# Designing a minibinder for methylated-DNA--protein-cysteine methyltransferase

The target is methylated-DNA--protein-cysteine methyltransferase from Desulfovibrionaceae.

Target sequence: MKRETITAGPLALTLEWEDGEIGALELGWSKGLRTSAALSDTARSLKQALERYVRGEAVRWPELPLALGRVSPFTRQVLEVLTREVPQGATLTYGELAARCGRPKAARAVGRAMAANRWPLVLPCHRVLGANGALTGYSNPAGLDLKRFLLELEGAL

Starting binder: MSDRSARRRRRRQERLAAEVARLEAEYEAGSDHSPEERRAFRRAMFMAEMQLKNPQEPGDPESREAYEFFERHFERYLREYQRLLRRR

Here is the predicted structure of the unmutated complex.
């Protein structure tokens, strides 16, 4: 498994490559990490976008060869709807996202789909909130501080 | 690592914590805040919290860059809050 790490400000992303696709992105804090010495064109593009993002700019992430076959069809659908319909600076609840997927009673299943997201930040699961805007359910190892940081940076809180 | 460096880092964190405490006291005393004022203050306090949780580490440029990022944003959001208060 080939790994590339990029940093920008307090954030780090590690790309985990699998057979020409990105099997996962690890999002976390940059402390204790360094940008890899040699970066693929994909990682270089993503680093430039990440630098703009931490400056507070609205960002369109580069097209990435995400290994979407690694998640269930339902998880893929939810992530695609989320990415298409909830831009930087916006949020919605798990129930609202379920409704947008044509499954208005499936909020818990949407929560499981968010936990199954292998590509945080780029597929913006941090923008999905609990009832009344509760910051819950972020399974990233950096925890709710990271979710809050992303939302604050995006101006969504 | 030197004891002098550790003492400087500790004193910096102590000063920040004291400043945060003063700002929180002033905020609580002024109990009639608009949604915009509340948001700006909350953002500032979060960035200060991130500074407190992530002190600069000797020999780690990324920790320095992260700390300076949180510091700049704390100052930016605090200025925004203060600007909103002046409009009262």
């Amino acid at each position: 498994m080939k790994r590339e790490t990029i940093t920008a400000g307090p954030l780090a992303l590690t790309l985990e490559w699998e057979d020409g696709e990105i099997g996962a992105l690890e999002l976390g804090w940059s402390k204790g990490l360094r940008t890899s010495a040699a970066l693929s064109d994909t990682a270089r593009s993503l680093k430039q976008a990440l630098e703009r993002y931490v400056r507070g700019e609205a960002v369109r992430w580069p097209e990435l060869p995400l290994a979407l076959g690694r998640v269930s069809p339902f998880t893929r659908q939810v992530l695609e709807v989320l990415t298409r319909e909830v831009p930087q600076g916006a949020t919605l609840t798990y129930g609202e996202l379920a409704a947008r997927c044509g499954r208005p009673k499936a909020a818990r299943a949407v929560g499981r789909a968010m936990a199954a997201n292998r590509w945080p930040l780029v597929l913006p699961c941090h923008r999905v909130l609990g009832a009344n805007g509760a910051l819950t359910g972020y399974s990233n190892p950096a925890g709710l501080d990271l979710k809050r940081f992303l939302l604050e940076l995006e101006g969504a809180l | 690592m030197s004891d002098r460096s550790a003492r400087r880092r500790r004193r910096r964190q102590e000063r920040l914590a004291a400043e945060v405490a003063r700002l929180e006291a002033e905020y609580e005393a002024g109990s009639d805040h608009s949604p915009e004022e509340r948001r700006a203050f909350r953002r500032a306090m979060f960035m200060a919290e991130m500074q407190l949780k992530n002190p600069q580490e000797p020999g780690d440029p990324e920790s320095r860059e992260a700390y300076e990022f949180f510091e700049r944003h704390f100052e930016r959001y605090l200025r925004e809050y203060q600007r909103l208060l002046r409009r009262r």

All structures and shifts in binding described here are computed predictions, not measurements.

## Step 1: Arg9Val

Is the Arg9Val variant predicted to bind worse than the starting design? No, it is about equivalent. Neither side chain at this position in the binder's first helix keeps steady contact with the target, which probably explains the indifference. The starting design remains the incumbent, the best so far.

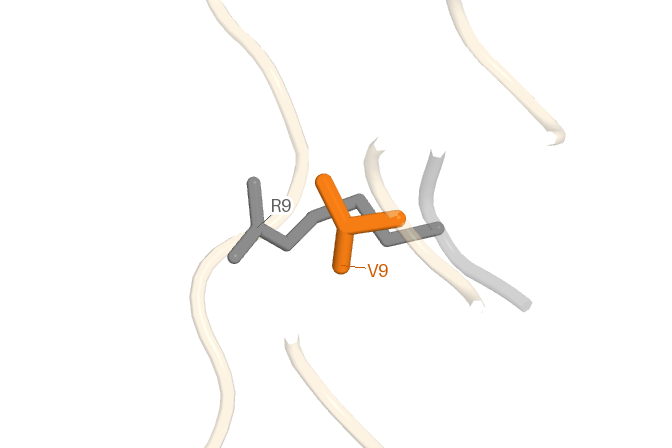
Close-up of Arg9Val, with the old side chain gray and the new one orange; target residues would be blue, but none is near enough to draw. Throughout, dashed lines are the polar contacts of just the one model drawn; the text counts only contacts that most of the models share.

## Step 2: Phe46Leu

Is predicted binding preserved with Phe46Leu? No, it is greatly reduced. Phe46, in the binder's second helix, lies against target Arg148, Phe149 and Glu152. Leucine still meets Phe149 and Glu152 but loses Arg148, suggesting that this surface needs the broad face of a ring. Phe46 stays.

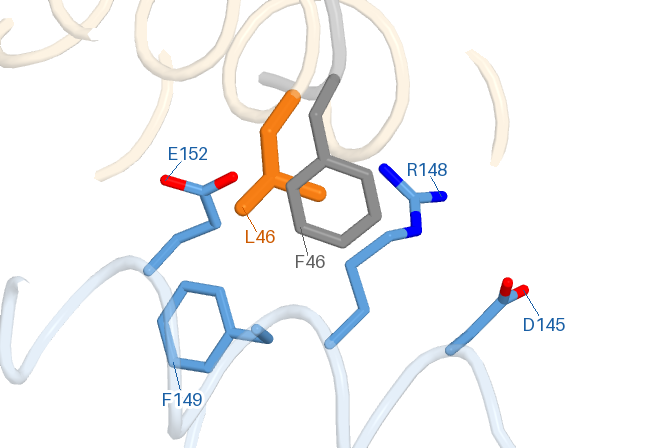
Phe46Leu beside target Asp145, Arg148, Phe149 and Glu152.

## Step 3: Glu62Gln

True or false: Glu62Gln weakens predicted binding. False, it strengthens it. In the binder's third helix, Glu62 rests against target Thr7 and Ser30 and hydrogen-bonds to Thr7. Glutamine keeps the packing and bonds to Ser30 instead. A neutral amide, able to donate and accept hydrogen bonds, may suit these hydroxyls better than a charge. This variant becomes the incumbent.

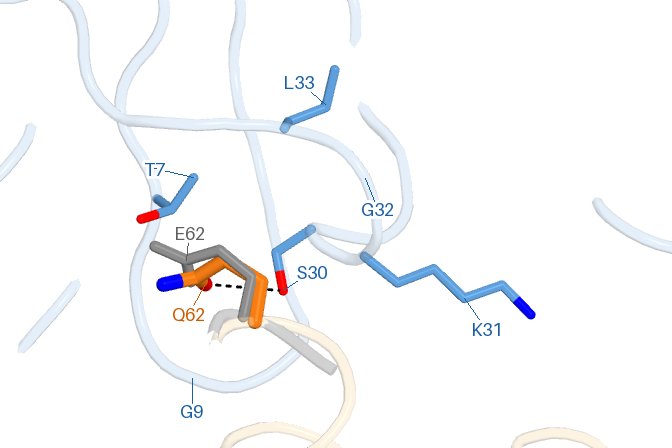
Glu62Gln with target Thr7, Gly9 and Ser30 through Leu33.

## Step 4: Phe70His

Is the Phe70His variant expected to bind worse than the incumbent? Yes, far worse. From the third helix, Phe70 nestles against target Pro10, Trp29 and Phe149. With histidine the binder cannot be placed reliably, perhaps because a smaller, polar ring fits this hydrophobic cluster poorly. The change is dropped.

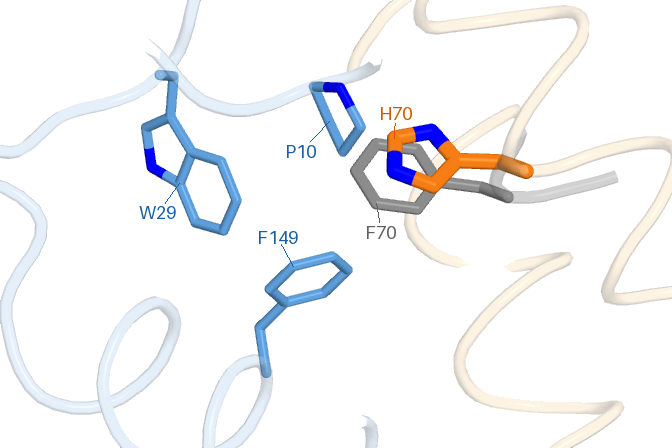
Phe70His with target Pro10, Trp29 and Phe149.

## Step 5: Met50His

Does modelled binding survive Met50His? No, it falls sharply. Met50, in the second helix, touches target Trp29 and Asp145. The variant has no dependable modelled position on the target, so its contacts are unknown, but a rigid polar ring may be a poor substitute for a flexible, greasy chain. Met50 stays.

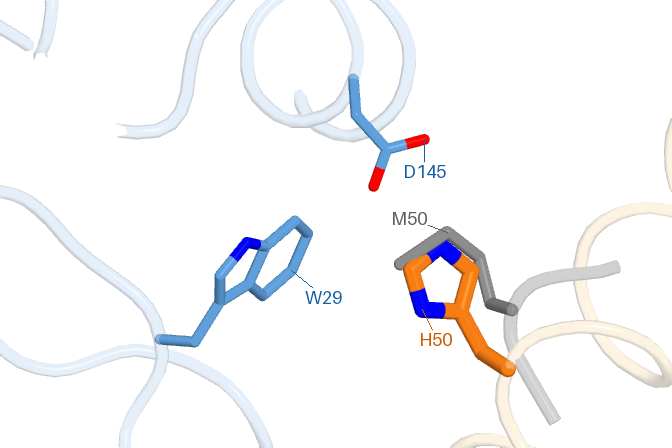
Met50His with target Trp29 and Asp145.

## Step 6: Gln62Tyr

True or false: Gln62Tyr lowers predicted affinity. True, and by a lot. Tyrosine keeps touching target Thr7 but leaves Ser30 for Leu33, Arg34 and the Thr35 backbone. Meanwhile, binder Arg43 and Phe46 lose contacts with target Glu152. The bulky ring may shift the binder's seating, so its new contacts come at a cost. Gln62 stays.

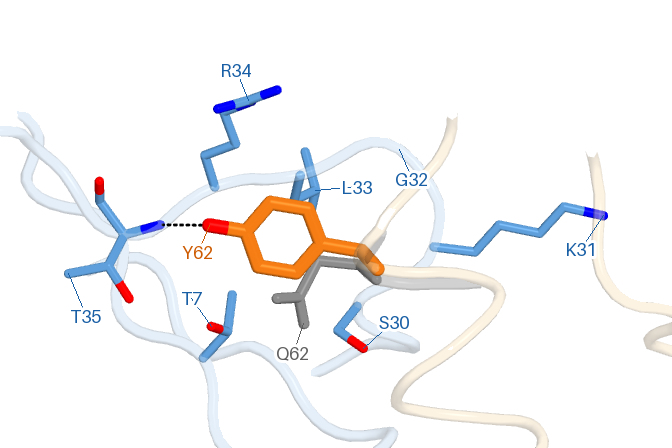
Gln62Tyr with target Thr7 and Ser30 through Thr35.

## Step 7: Glu65Asn + Ala66Phe

Is the Glu65Asn + Ala66Phe variant predicted to bind worse than the incumbent? Yes, much worse. In the third helix, the shorter Asn65 gives up glutamate's hydrogen bond to the target's Gly9 backbone. Phe66 keeps alanine's contact with target Pro10 and adds Trp29, while binder Asp60 loses its bond to the target's Gly32 backbone. Either change could be responsible, and neither is kept.

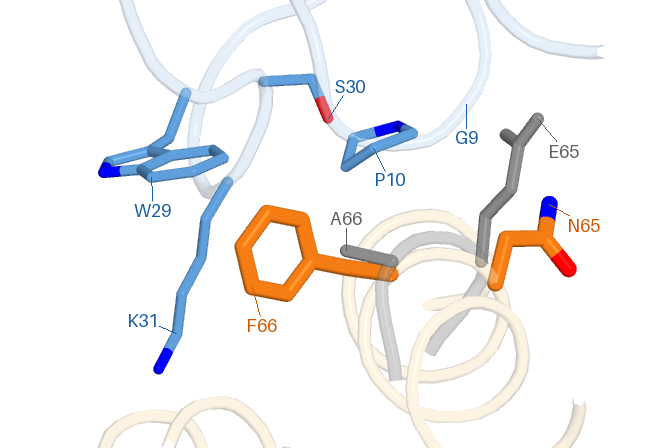
Glu65Asn + Ala66Phe with target Gly9, Pro10, Trp29, Ser30 and Lys31.

## Step 8: Asn54His

Is predicted binding preserved with Asn54His? It is preserved and improved. In the loop after the binder's second helix, Asn54 hydrogen-bonds to target Lys31. Histidine trades that bond for packing against target Trp29, and covering the tryptophan with a ring is plausibly worth more than a bond to a flexible lysine. His54 joins Gln62 in the new incumbent.

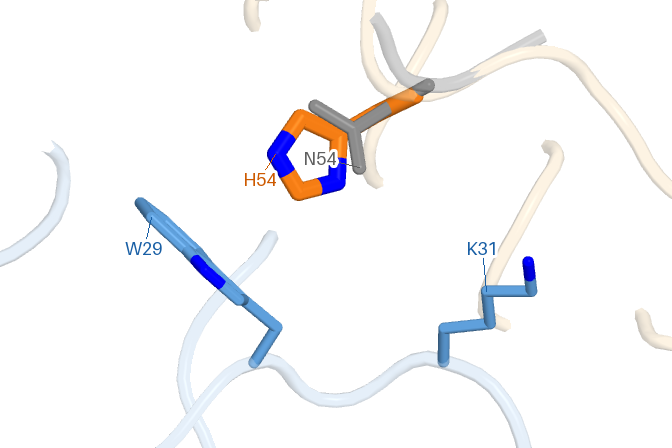
Asn54His with target Trp29 and Lys31.

## Step 9: Arg42Tyr + Gln62Arg

True or false: Arg42Tyr + Gln62Arg makes a weaker binder in the model. True, a far weaker one. At position 42 in the second helix, both side chains only graze target Arg148. Arg62 loses glutamine's snug contact with target Thr7 and Ser30 and merely brushes the neighboring loop. That echoes Gln62Tyr, though the effects of these changes cannot be separated. Both are dropped.

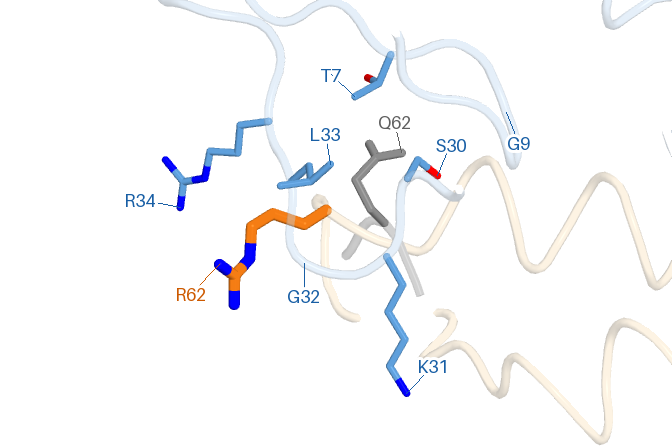
Gln62Arg with target Thr7, Gly9 and Ser30 through Arg34.

## Step 10: Arg43Met + Ala66Val

Is the Arg43Met + Ala66Val variant expected to bind worse than the incumbent? Yes, it is worse. Arg43, in the second helix, makes a salt bridge to target Glu152 and a hydrogen bond to its backbone, whereas methionine only leans on it. Val66 touches target Pro10 as alanine does, but binder Phe70 loses that contact. Either change may contribute, and the incumbent stands.

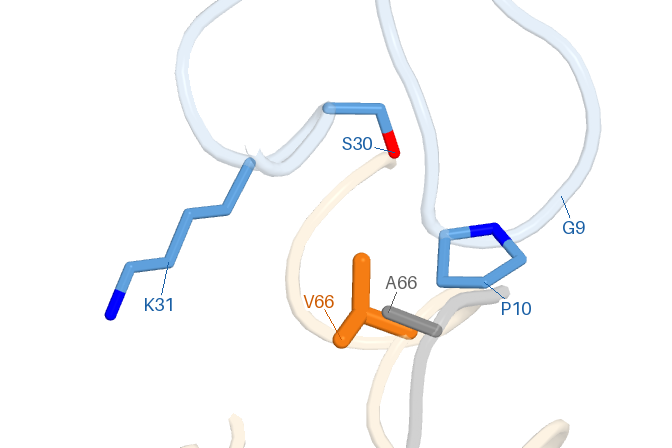
Ala66Val with target Gly9, Pro10, Ser30 and Lys31.

## Step 11: Arg43Leu

Does predicted binding hold up with Arg43Leu? No, it drops steeply. Like methionine, leucine rests against target Glu152 without a salt bridge or hydrogen bond. With position 43 changed alone, the result suggests that hydrophobic contact cannot replace arginine's charge and hydrogen bonding. Arg43 stays.

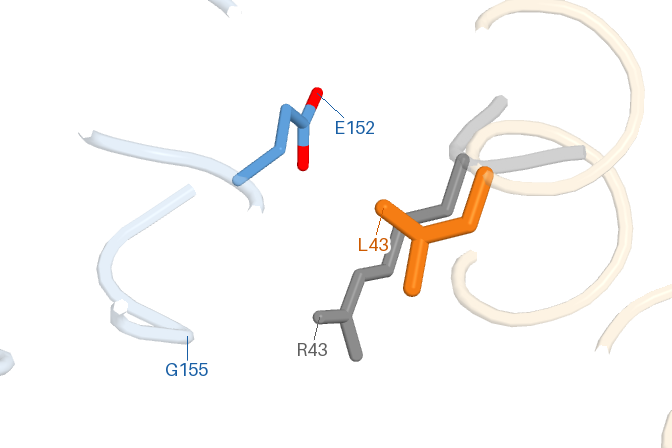
Arg43Leu with target Glu152 and Gly155.

## Step 12: Glu57Asn

True or false: Glu57Asn weakens modelled binding. False; it barely shifts. Glu57, in the binder's loop, forms a salt bridge with target Lys31, while asparagine makes no lasting contact. This charge pair seems to add little, perhaps because water competes for it. The incumbent is unchanged.

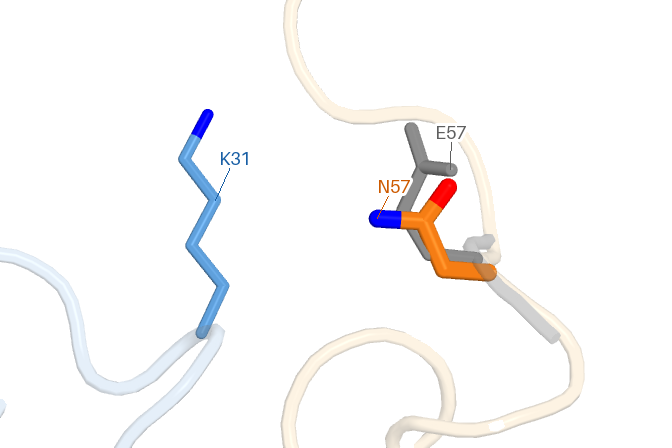
Glu57Asn with target Lys31.

## Step 13: Glu65His

Is the Glu65His variant predicted to bind worse than the incumbent? Yes, it is worse. Glu65 touches target Gly9 and hydrogen-bonds to its backbone. Histidine, like asparagine earlier, loses hold of it, suggesting that glutamate's reach and carboxylate suit this loop. Glu65 stays.

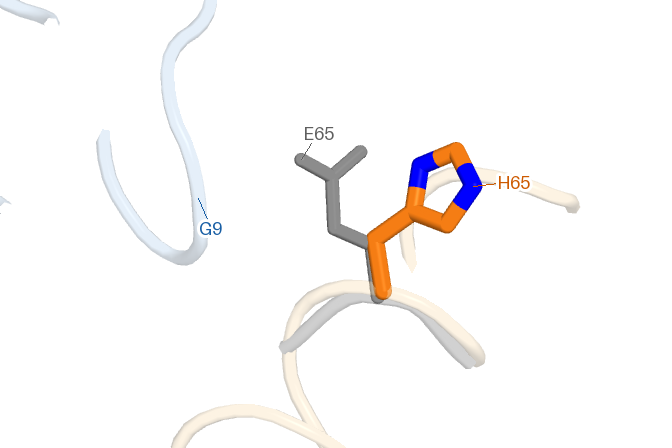
Glu65His with target Gly9.

## Step 14: Phe46Met

Is predicted binding preserved with Phe46Met? No, it is much reduced. Methionine repeats leucine's pattern, keeping target Phe149 and Glu152 but losing Arg148. Binder Arg39 also lets go of the backbone at target Gly155 and Leu157. Hydrophobicity alone appears insufficient here, and Phe46 is retained.

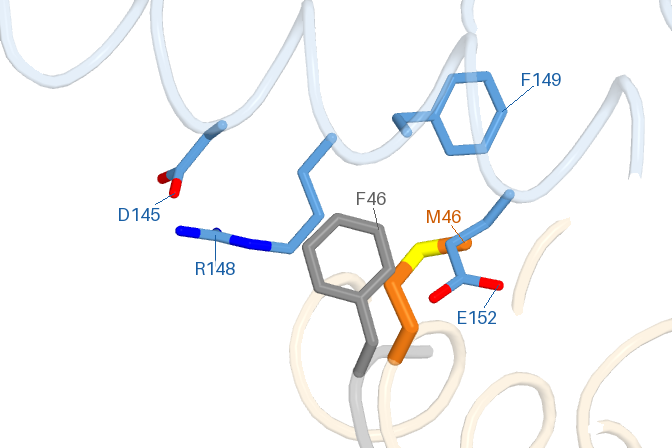
Phe46Met beside target Asp145, Arg148, Phe149 and Glu152.

## Step 15: Asp60Ala + Ala66Gly

True or false: Asp60Ala + Ala66Gly lowers expected affinity. True, and severely. No trustworthy arrangement of the complex emerges. Alanine cannot make the hydrogen bond from loop residue Asp60 to the target's Gly32 backbone. Glycine removes the methyl group that touches target Pro10 and may loosen the third helix. Which matters more is unresolved, and both are dropped.

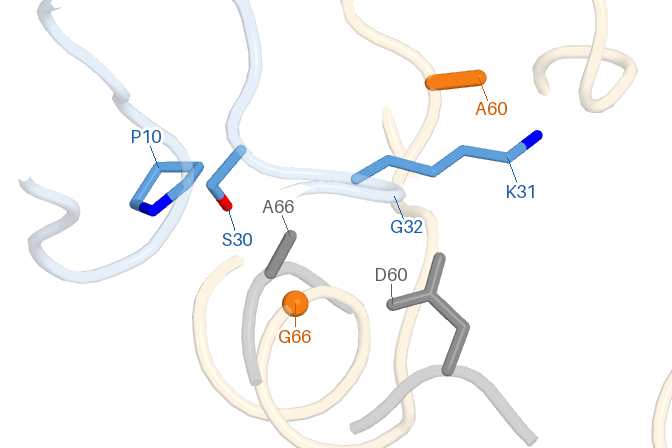
Asp60Ala + Ala66Gly, laid onto the earlier design's pose, with target Pro10, Ser30, Lys31 and Gly32.

## Step 16: Met50Asn

Is the Met50Asn variant predicted to bind worse than the incumbent? Yes, far worse. As with histidine, the binder's placement becomes uncertain. Both replacements are polar and have less reach, so methionine's long nonpolar chain is probably what suits the space by target Trp29 and Asp145. Met50 stays.

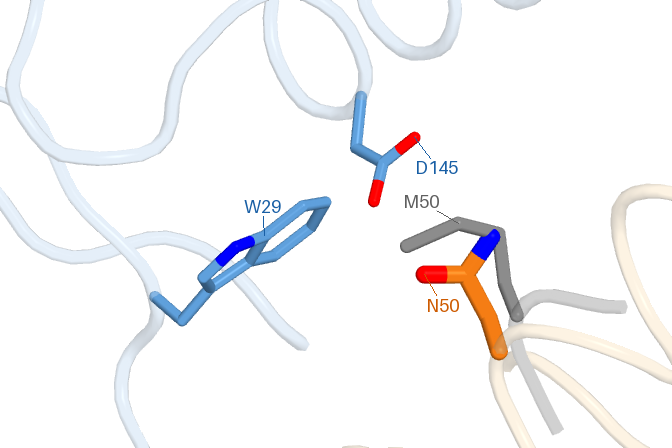
Met50Asn with target Trp29 and Asp145.

## Step 17: Ala66Met + Phe69Val

Is modelled binding preserved with Ala66Met + Phe69Val? It is preserved and improved. Met66 keeps target Pro10 and extends to Trp29. Also in the third helix, Val69 keeps Pro10 but gives up phenylalanine's contacts with target Val54, Phe149 and Leu153.

Binder His73 gains a hydrogen bond to the target's Val54 backbone, and binder Arg43 shifts its backbone bonding from target Glu152 to Gly155 and Leu157, which binder Arg39 releases. Redistributing bulk may let the helix settle better, but neither change can be credited alone. Both enter the incumbent.

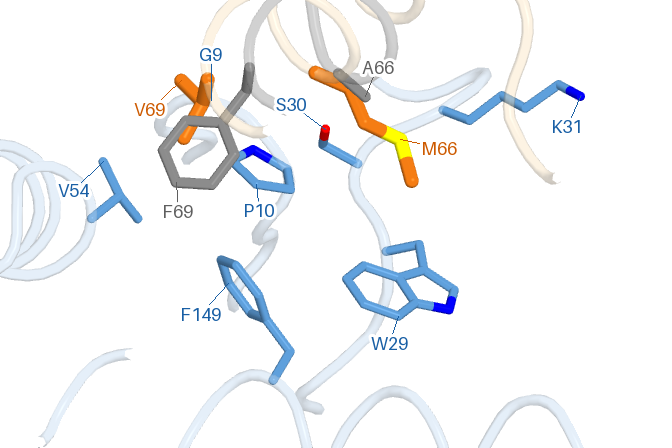
Ala66Met + Phe69Val with target Gly9, Pro10, Trp29, Ser30, Lys31, Val54 and Phe149.

## Step 18: Ser63Ala

True or false: Ser63Ala weakens predicted binding. False; it stays about the same. Both side chains at this third-helix position just skim target Lys31, so the hydroxyl seems dispensable. Binder Gln62 loses a bond to the target's Gly9 backbone without evident cost. The incumbent stands.

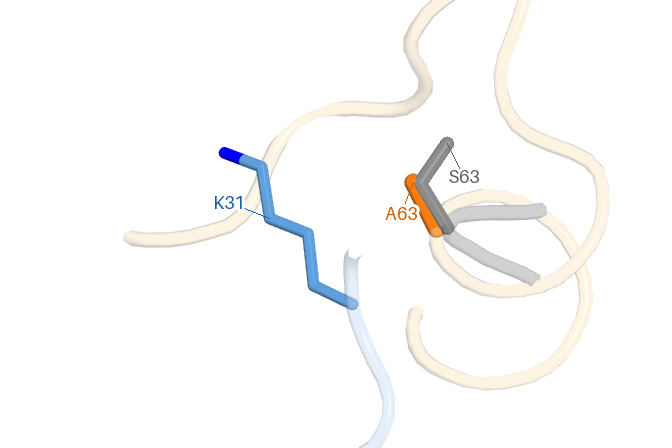
Ser63Ala with target Lys31.

## What this target wants from a binder

The best design carries Asn54His + Glu62Gln + Ala66Met + Phe69Val. It is predicted to bind far better than the starting design, with a confidently modelled interface.

Final binder: MSDRSARRRRRRQERLAAEVARLEAEYEAGSDHSPEERRAFRRAMFMAEMQLKHPQEPGDPQSREMYEVFERHFERYLREYQRLLRRR

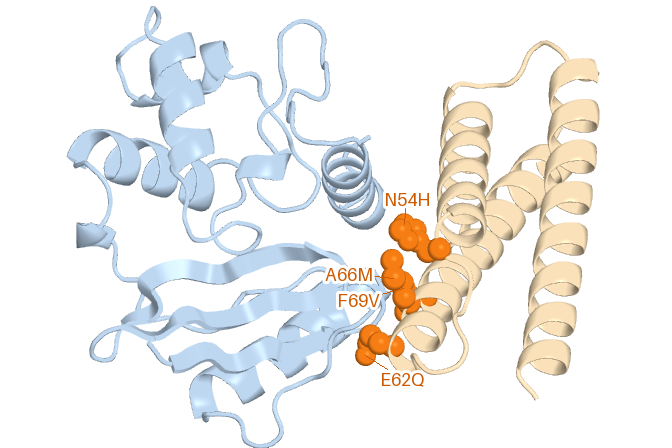
The final complex, with the target pale blue, the binder pale orange and side chains that differ from the start as orange spheres.

The predictions favor covering the target's Pro10, Trp29 and Phe149 with well-fitted, largely nonpolar side chains. On the binder, that means phenylalanine at 46 and 70, methionine at 50, and a histidine ring at 54 against Trp29. Met66 is favored together with the smaller Val69, although extra bulk at 66 does not help in every combination.

Around this patch, the predictions favor specific polar partners: binder Arg43 for target Glu152, and a neutral glutamine at 62 for target Thr7 and Ser30. Glu65 is worth keeping, although its contact with target Gly9 is not evident in the final model. Binder Asp60 may also matter, but it is never changed alone. Binder positions 9, 57 and 63 tolerate the replacements tried.

The predictions argue against aliphatic replacements at binder positions 43 and 46, polar ones at 50 and 70, and bulky ones at 62. New contacts with the target appear to help only when the rest of the interface stays well seated.